The binder covers a patch of a cytochrome C biogenesis protein from Eubacteriales where strands, loops and helices meet, and where aromatic side chains lie among polar and charged ones. The binder is an antibody Fv, with its heavy chain marked HC and its light chain LC, each numbered sequentially. Every structure and binding outcome described here is computed rather than measured.

Target: MTINVKNVKMELYVPEAYVEPIREALVRIGACRVGNYDHVVSYHSIKGTWRPLENSNPFNGAIGEICCGTEVKMEVRCPVELAESAVNTVKKIHPYEEPVINVIPLLEF

Starting design: VH: QVQLQESGPGLVKPSETLSLTCTVSGFSVSKYGLSWIRQPPGKGLEWIGYILKGGVQKFHSPLKSRVTISVDTSKNQFSLKLSSVTAADTAVYYCAKLTVRRVFGLGTAAFYDYWGQGTLVTVSS VL: DIQMTQSPSSLSASVGDRVTITCRASENIERNLAWYQQKQGKAPKLLLYAASNLADGVPSRFSGSGSGTDYTLTISSLQPEDFATYFCQHFDFTEVTFGQGTKLEIK

Folding the sequences together gives this model.
């Protein structure tokens, strides 16, 4: 069976201040479009916890303490032919040196 | 190897514009964050403003109306203009590389990993 | 705007002493805090980021801890080169805030 991917889902982890700038830049290259709607993005706050253990890289957090953090997760639909351009667009704007960007192929029925 | 070097006049008259340039080597000014930070003699550090990747700028609110920050990517330079100076603007001025990173788990860490040596600017008639 | 308050503002200690410097934020900063050492006439040098991560080349006698609003820098056994001024720093995408500094002097 041959899988024909037409669209991808992009998952982006961003500070909240960057949701709008990233959405606008992705719209300009033709991403964030579903049918006859553009600027289509879903996003939500995420929380995470972790506890550094003995011998963790020198105390990313306090050893033995539960740490917490927050970020925004953005989800965007993108045509597969735009995916590389979309990733590069996000990398140029994103404040992190190495932003987390997941590109997930979508099956369409 | 990363280097930042501030340059500009060491003496500026009141009401004039303080103008400084940071010359950067070892990284592209378009790919990382940069800040101007100042330190009045014998006092603490005061952030003036930054530019991040993609050109986003923010400024210390009390200074915002007087501050212009610019980047020249062809010369790999980062500049400050501070207008209408007074004696209160006498300080050592630093440029510094701002690293913004996702920490393990979730969240943001931001820090200045490289600094210029600083340049004293005196505001005096 | 977030305020960063260091204590003490100055401190006298001897070589070999254990020293603790605190930084208090006006609200939860989620461990997004860095520490800097500044020697007389020099630019600041990064010691720690993300509250507890040692920067490259920083001796292991420096450590950081804390969460929420309260953070500490500890020097486990002072060396002669550690007499300097120490600053904490936070960043929240709208501004950068430094603590007022803690001067560590020879007793």
């Amino acid at each position: 069976m041959t899988i024909n991917v037409k669209n991808v889902k992009m998952e982006l982890y961003v500070p909240e201040a960057y949701v709008e700038p990233i959405r606008e830049a992705l719209v300009r290259i033709g991403a964030c479009r579903v049918g006859n709607y553009d600027h289509v993005v879903s996003y939500h706050s995420i929380k995470g916890t972790w506890r550094p253990l003995e011998n963790s890289n020198p105390f990313n957090g306090a050893i033995g303490e539960i740490c917490c953090g927050t970020e925004v997760k953005m989800e965007v639909r993108c045509p597969v032919e735009l995916a590389e351009s979309a990733v590069n667009t996000v990398k140029k704007i994103h404040p992190y040196e190495e932003p987390v960007i997941n590109v997930i192929p979508l099956l369409e029925f | 190897q990363v280097q930042l070097q501030e340059s500009g006049p060491g003496l500026v008259k009141p009401s004039e514009t303080l103008s400084l340039t940071c010359t950067v080597s070892g990284f592209s000014v378009s790919k990382y964050g940069l800040s101007w930070i100042r330190q009045p003699p014998g006092k603490g550090l005061e952030w003036i403003g930054y530019i991040l990747k993609g050109g986003v700028q923010k400024f210390h609110s009390p200074l915002k109306s007087r501050v212009t920050i610019s980047v020249d990517t062809s010369k790999n330079q980062f500049s400050l203009k501070l207008s209408s100076v007074t004696a209160a603007d006498t300080a050592v001025y630093y440029c510094a590389k701002l690293t913004v990173r996702r920490v393990f788990g979730l969240g943001t860490a931001a820090f200045y990993d490289y600094w210029g040596q600083g340049t004293l600017v005196t505001v005096s008639s | 705007d977030i305020q960063m308050t260091q204590s003490p503002s100055s401190l006298s200690a001897s070589v070999g002493d254990r020293v603790t410097i605190t930084c208090r934020a006006s609200e939860n900063i989620e461990r997004n805090l860095a520490w800097y050492q500044q020697k007389q006439g020099k630019a600041p040098k990064l010691l720690l980021y993300a509250a507890s991560n040692l920067a490259d080349g920083v001796p292991s006698r420096f450590s950081g801890s804390g969460s929420g609003t309260d953070y500490t820098l500890t020097i486990s056994s002072l060396q002669p080169e550690d007499f300097a001024t120490y600053f904490c720093q936070h960043f929240d995408f709208t501004e950068v805030t430094f603590g007022q500094g803690t001067k560590l002097e020879i007793k």

Is HC R101K, in CDR-H3, deleterious to binding of the target?

Prediction: No; it is advantageous. HC K101 only grazes target Y96, and the starting design cannot be placed reliably on the target, so there are no earlier contacts to compare. Lysine keeps the positive charge in a smaller group, but the reason for the gain is unclear. The mutation carries forward.

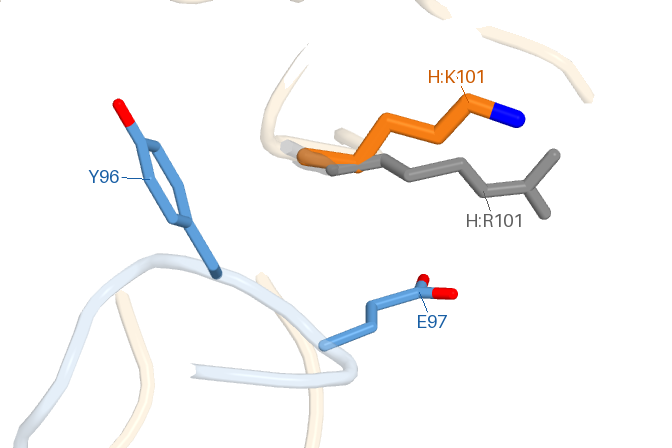
HC R101K is shown with the old side chain in gray, the new one in orange, and target Y96 and E97 in blue. Only one of the repeated predictions is pictured each time, with dashes for its possible hydrogen bonds; the description keeps to bonds found in a majority of the models.

Are HC L52M and V56I in CDR-H2, together with HC T99S in CDR-H3, an upgrade over the best design so far?

Prediction: Yes, they are an upgrade. HC L52 and V56 both rest against target Y18. Afterwards, HC M52 lies on target P95, while the larger HC I56 keeps target Y18 and adds P21 and I93. HC S99 preserves threonine's hydrogen bond to target E97 but not its packing, and HC K101 now leans on that glutamate. Wider hydrophobic coverage may help, though no mutation can be credited alone. All three are kept.

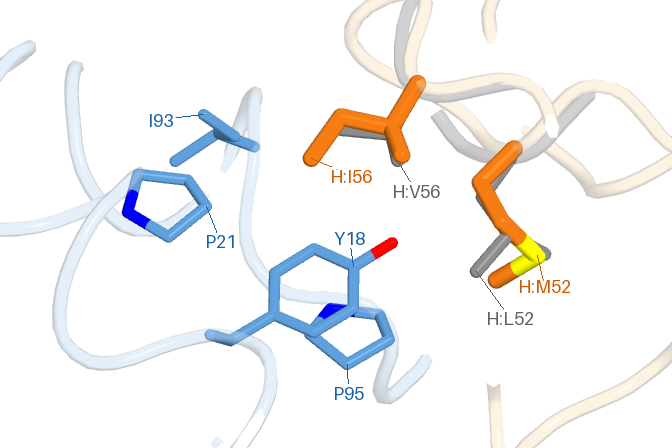
HC V56I and L52M are shown with target Y18, P21, I93 and P95.

Should a design with HC R102S and L106F, both in CDR-H3, bind worse than the best design so far?

Prediction: No, it should bind better. HC R102 forms a salt bridge with target E71 and touches target Y13, Y96 and V100; serine retains only Y96. HC F106 keeps leucine's contacts with target I46, K47, G48 and E71, gives up G69, and adds Y13, W50 and T70. Elsewhere, the HC G107 backbone gains a hydrogen bond to target N60, while HC K97 loses its salt bridge to target E97. A broad ring lying across the strands may help offset the lost charge pairs, but the two mutations are not separated here. Both carry forward.

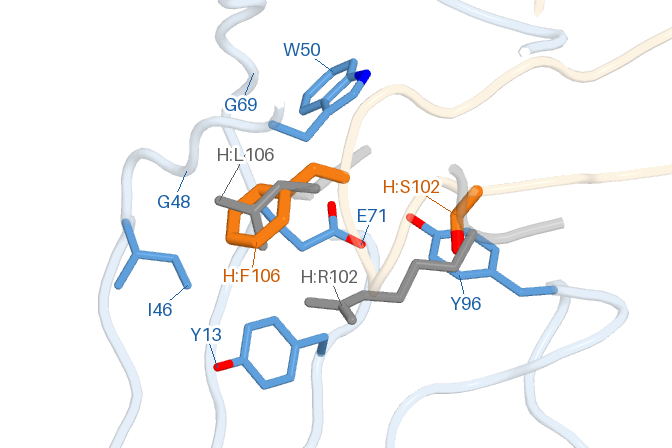
HC L106F and R102S are shown with target Y13, I46, W50, E71 and Y96.

Is LC N53T, in CDR-L2, affinity-enhancing, affinity-reducing or affinity-neutral?

Prediction: Affinity-neutral. Both side chains sit against target F59, and threonine adds a hydrogen bond to its backbone. Such a bond may do little more than replace one to water. The mutation is not kept.

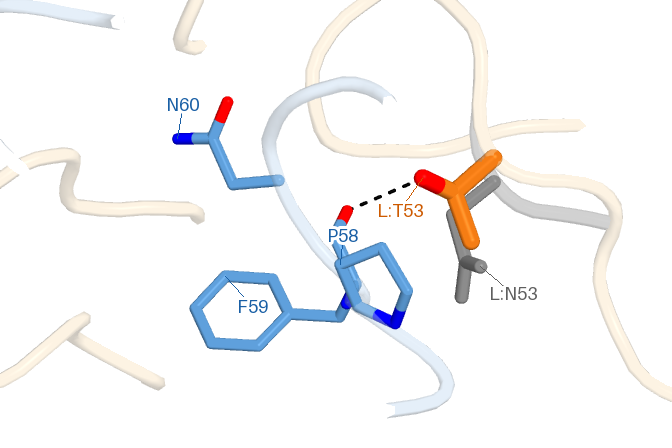
LC N53T is shown with target P58, F59 and N60.

Does HC F106N make this antibody a weaker binder?

Prediction: Yes, a much weaker binder. Of the ring's broad footprint, asparagine retains only target G48 and W50. A short polar amide is probably a poor cover for a surface that includes target Y13 and I46, and new contacts elsewhere, with target Y18 and E97, do not compensate. HC F106 stays.

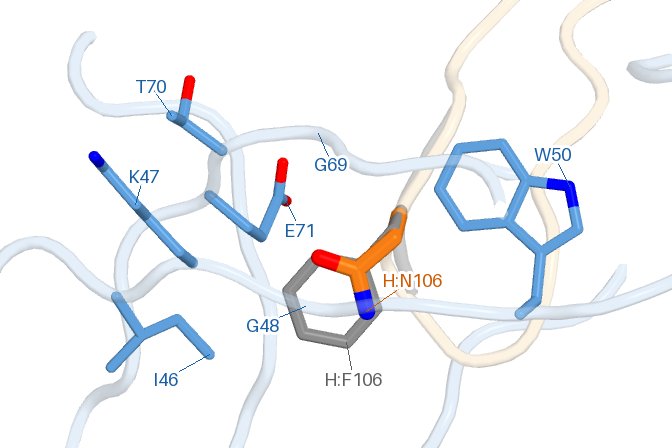
HC F106N is shown with target I46, K47, G48, W50, T70 and E71.

Is HC F106H deleterious to binding?

Prediction: Yes, deleterious. Histidine holds target Y13, G48 and W50 but lets go of I46, K47, T70 and E71. Its smaller, more polar ring seems to replace phenylalanine in part, which would fit a milder loss than with asparagine. The mutation is dropped.

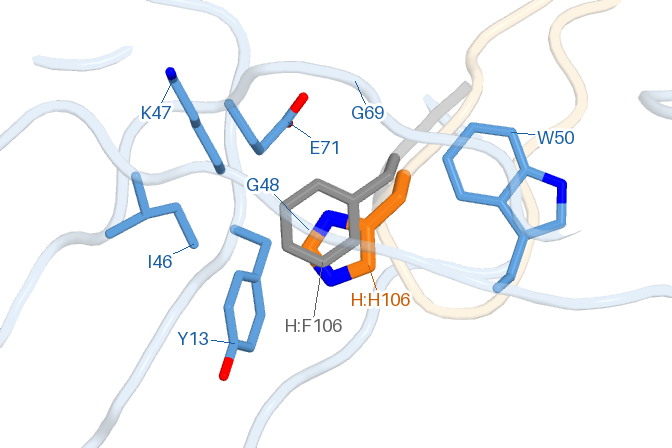
HC F106H is shown with target Y13, I46, K47, G48, W50 and E71.

Is HC K101R an upgrade over the best design so far?

Prediction: No, it is a sideways move. Either side chain lies against target F59, and both offer a long stem with a positive tip. Lysine's earlier advantage does not reappear, which suggests that it depends on the surrounding sequence. HC K101 remains.

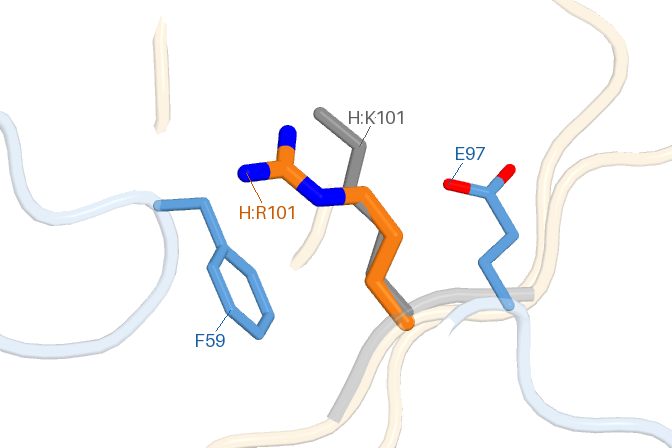
HC K101R is shown with target F59 and E97.

Should the design with HC G107D, in CDR-H3, bind worse than the best design so far?

Prediction: Yes, it should bind worse. Glycine bonds to target N60 through its own backbone. Aspartate touches target W50, P58 and F59 and hydrogen bonds to the backbone of F59 and N60. However, HC S99 and V100 lose their hydrogen bonds to target E97, even as HC K101 gains a salt bridge to it, and HC V103 leaves target W50. Making room for a side chain appears to unsettle the rest of the loop. Glycine stays.

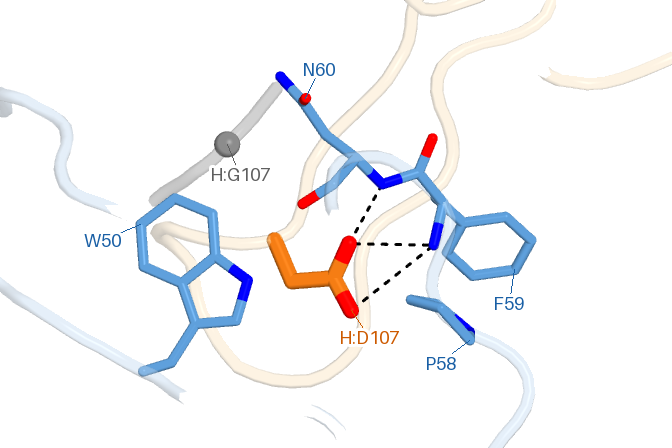
HC G107D is shown with target W50, P58, F59 and N60.

How would you categorise the CDR-H3 pair HC S102W and F104L: affinity-enhancing, affinity-reducing or affinity-neutral?

Prediction: Strongly affinity-reducing. Tryptophan keeps serine's contact with target Y96 and adds target V100. HC position 104 remains marginal, brushing target W50 instead of target Y13 and V100. HC S99 and V100 again lose their hydrogen bonds to target E97, and HC F106 comes off target Y13. The loop probably shifts, though either mutation could be responsible. Neither is kept.

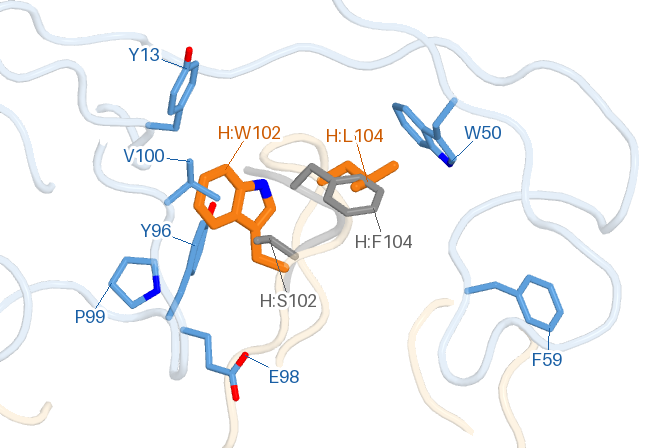
HC S102W and F104L are shown with target Y13, W50, Y96 and V100.

Is HC T108P, in CDR-H3, deleterious to binding?

Prediction: No; it is advantageous. Proline stays against target Y96 but gives up threonine's hydrogen bond to it, and HC F106 loses touch with target T70. The contacts therefore do not explain the gain. One possibility is that proline, whose ring restricts the backbone, steadies the loop in its bound shape. The mutation carries forward.

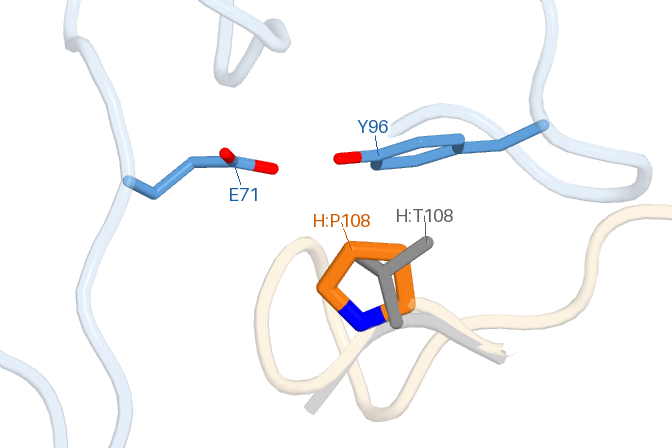
HC T108P is shown with target E71 and Y96.

Is HC I56R combined with HC F106L an upgrade over the best design so far?

Prediction: No, it is a sideways move. Arginine stays on target Y18 and adds a hydrogen bond to it, while losing P21 and I93. Leucine keeps only target G48 and W50 from the ring's footprint, and HC Y32 picks up target E97. The new contacts may offset the losses, or a nonpolar leucine may simply serve better than asparagine or histidine. Neither mutation is adopted.

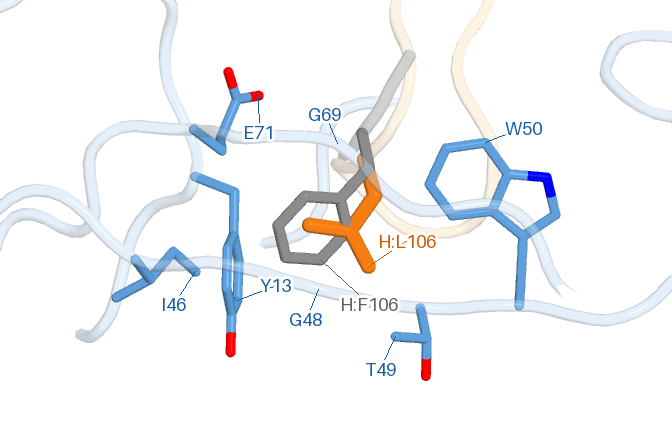
HC F106L is shown with target Y13, I46, G48, W50 and E71.

Should LC E30W, in CDR-L1, leave the antibody binding worse than the best design so far?

Prediction: Yes, worse. Glutamate hydrogen bonds to both the side chain and the backbone of target T70. Tryptophan rests on target G69 and T70 with neither bond, and HC F106 loses target K47. This spot seems to suit a hydrogen-bond acceptor better than a large ring. LC E30 stays.

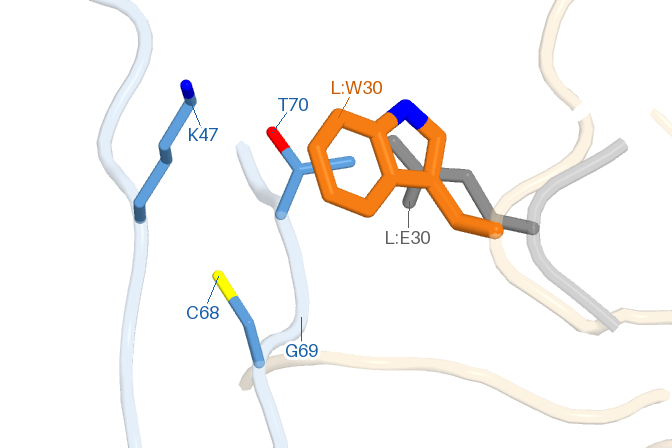
LC E30W is shown with target K47, G69 and T70.

Would you class LC F93N, in CDR-L3, as affinity-enhancing, affinity-reducing or affinity-neutral?

Prediction: Affinity-reducing, by a wide margin. Phenylalanine nestles among target P15, Y18, P95 and Y96, whereas asparagine reaches only P15. HC K53 also loses its packing against target H94, as does LC E30 against target T70. Proline and tyrosine rings are good partners for an aromatic side chain, and a small amide probably leaves them poorly covered. The mutation is discarded.

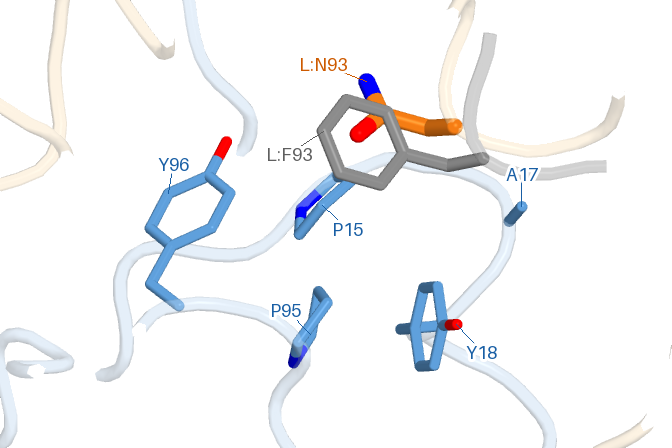
LC F93N is shown with target P15, Y18, P95 and Y96.

Do HC V100Y and G107F, both in CDR-H3, make this a weaker binder?

Prediction: Yes, far weaker. Tyrosine keeps valine's contact with target Y96, and it touches target E97 and bonds to its backbone, but the backbone-to-backbone bond is gone. HC F107 spreads over target G48, W50, G69, T70 and E71, and its backbone bond moves from target N60 to E71. Meanwhile, HC S99 loses its bond to target E97, HC S102 leaves target Y96, and HC K53 no longer rests on target H94. The added bulk seems to reseat the loop, although the blame cannot be divided. Both mutations are dropped.

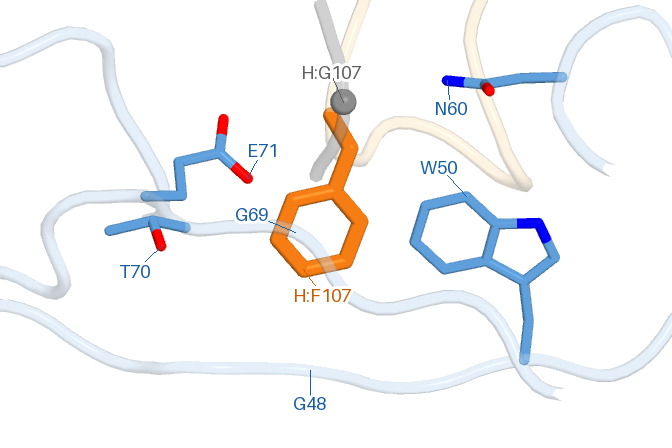
HC G107F is shown with target G48, W50, N60, G69, T70 and E71.

Is LC F93L deleterious to binding?

Prediction: Yes, deleterious. Leucine retains target P15 and P95 but misses Y18 and Y96, and LC E30 loses its packing and backbone bond with target T70. Leucine costs less than asparagine, suggesting that hydrophobicity does part of the job and that the larger ring helps reach the tyrosines. LC F93 remains.

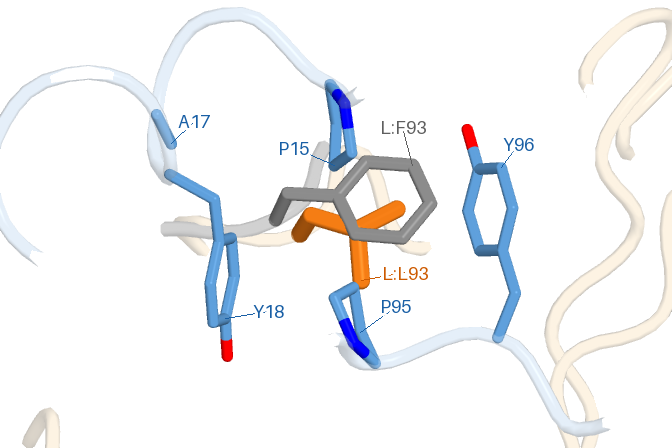
LC F93L is shown with target P15, Y18, P95 and Y96.

Is HC G107Y an upgrade over the best design so far?

Prediction: No, it is a large downgrade. Tyrosine keeps glycine's backbone bond to target N60, touches target W50 and G69, and bonds to the backbone of target G48. Its neighbour HC F106, however, loses target K47 and W50, as though the two rings compete for one surface. Every design with a side chain at HC position 107 fares worse, so glycine's small size or backbone freedom probably matters. The mutation is not kept.

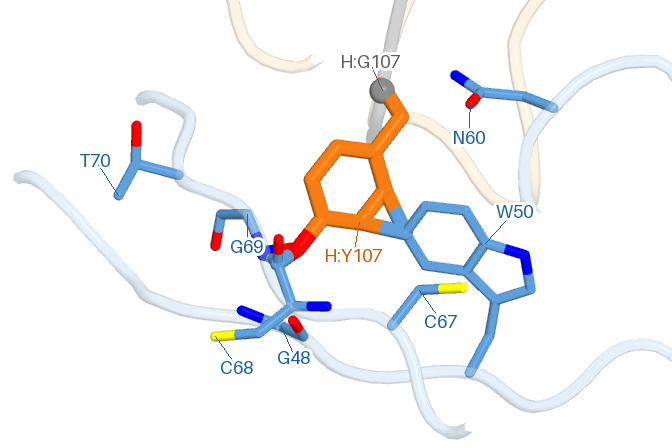
HC G107Y is shown with target G48, W50, N60 and G69.

The best design overall is the one completed by HC T108P, which also carries HC L52M, V56I, T99S, R101K, R102S and L106F, with the LC unchanged. Its interface is modelled with confidence, and it is predicted to bind far better than the starting design.

Final design: VH: QVQLQESGPGLVKPSETLSLTCTVSGFSVSKYGLSWIRQPPGKGLEWIGYIMKGGIQKFHSPLKSRVTISVDTSKNQFSLKLSSVTAADTAVYYCAKLSVKSVFGFGPAAFYDYWGQGTLVTVSS VL: DIQMTQSPSSLSASVGDRVTITCRASENIERNLAWYQQKQGKAPKLLLYAASNLADGVPSRFSGSGSGTDYTLTISSLQPEDFATYFCQHFDFTEVTFGQGTKLEIK

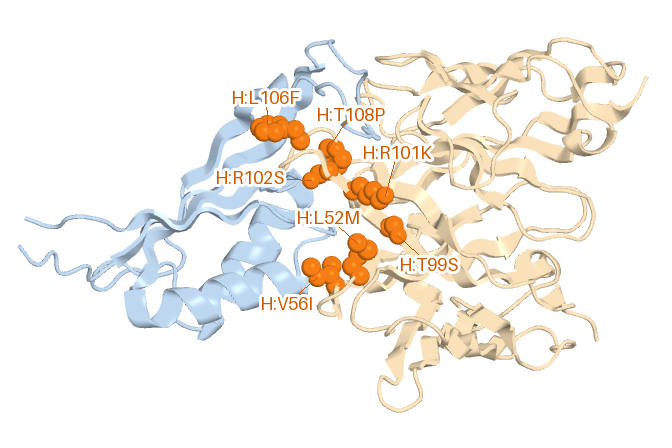
The whole final complex is shown with the target in pale blue, the binder in pale orange, and side chains that differ from the start as orange spheres.

For this target, the predictions favor two hydrophobic anchors. Phenylalanine at HC 106 covers the strands around target Y13, I46 and W50, and phenylalanine at LC 93 sits among target P15, Y18, P95 and Y96. Smaller polar residues are disfavored at both. Leucine falls short at LC 93, and at HC 106 it holds level when accompanied by HC I56R.

Around these anchors, the predictions favor a CDR-H3 with glycine at HC 107, proline at HC 108, and hydrogen bonds from HC S99 and the HC V100 backbone to target E97. They also favor an acceptor such as glutamate at LC 30, facing target T70. In CDR-H2, nonpolar HC M52 and I56 cover target P95, Y18, P21 and I93, while HC K53 and G54 bond to the target backbone. There is more latitude beside target F59, where HC 101 accepts lysine or arginine and LC 53 asparagine or threonine. The main thing to avoid is added bulk that wins contacts of its own while displacing an anchor or breaking existing hydrogen bonds.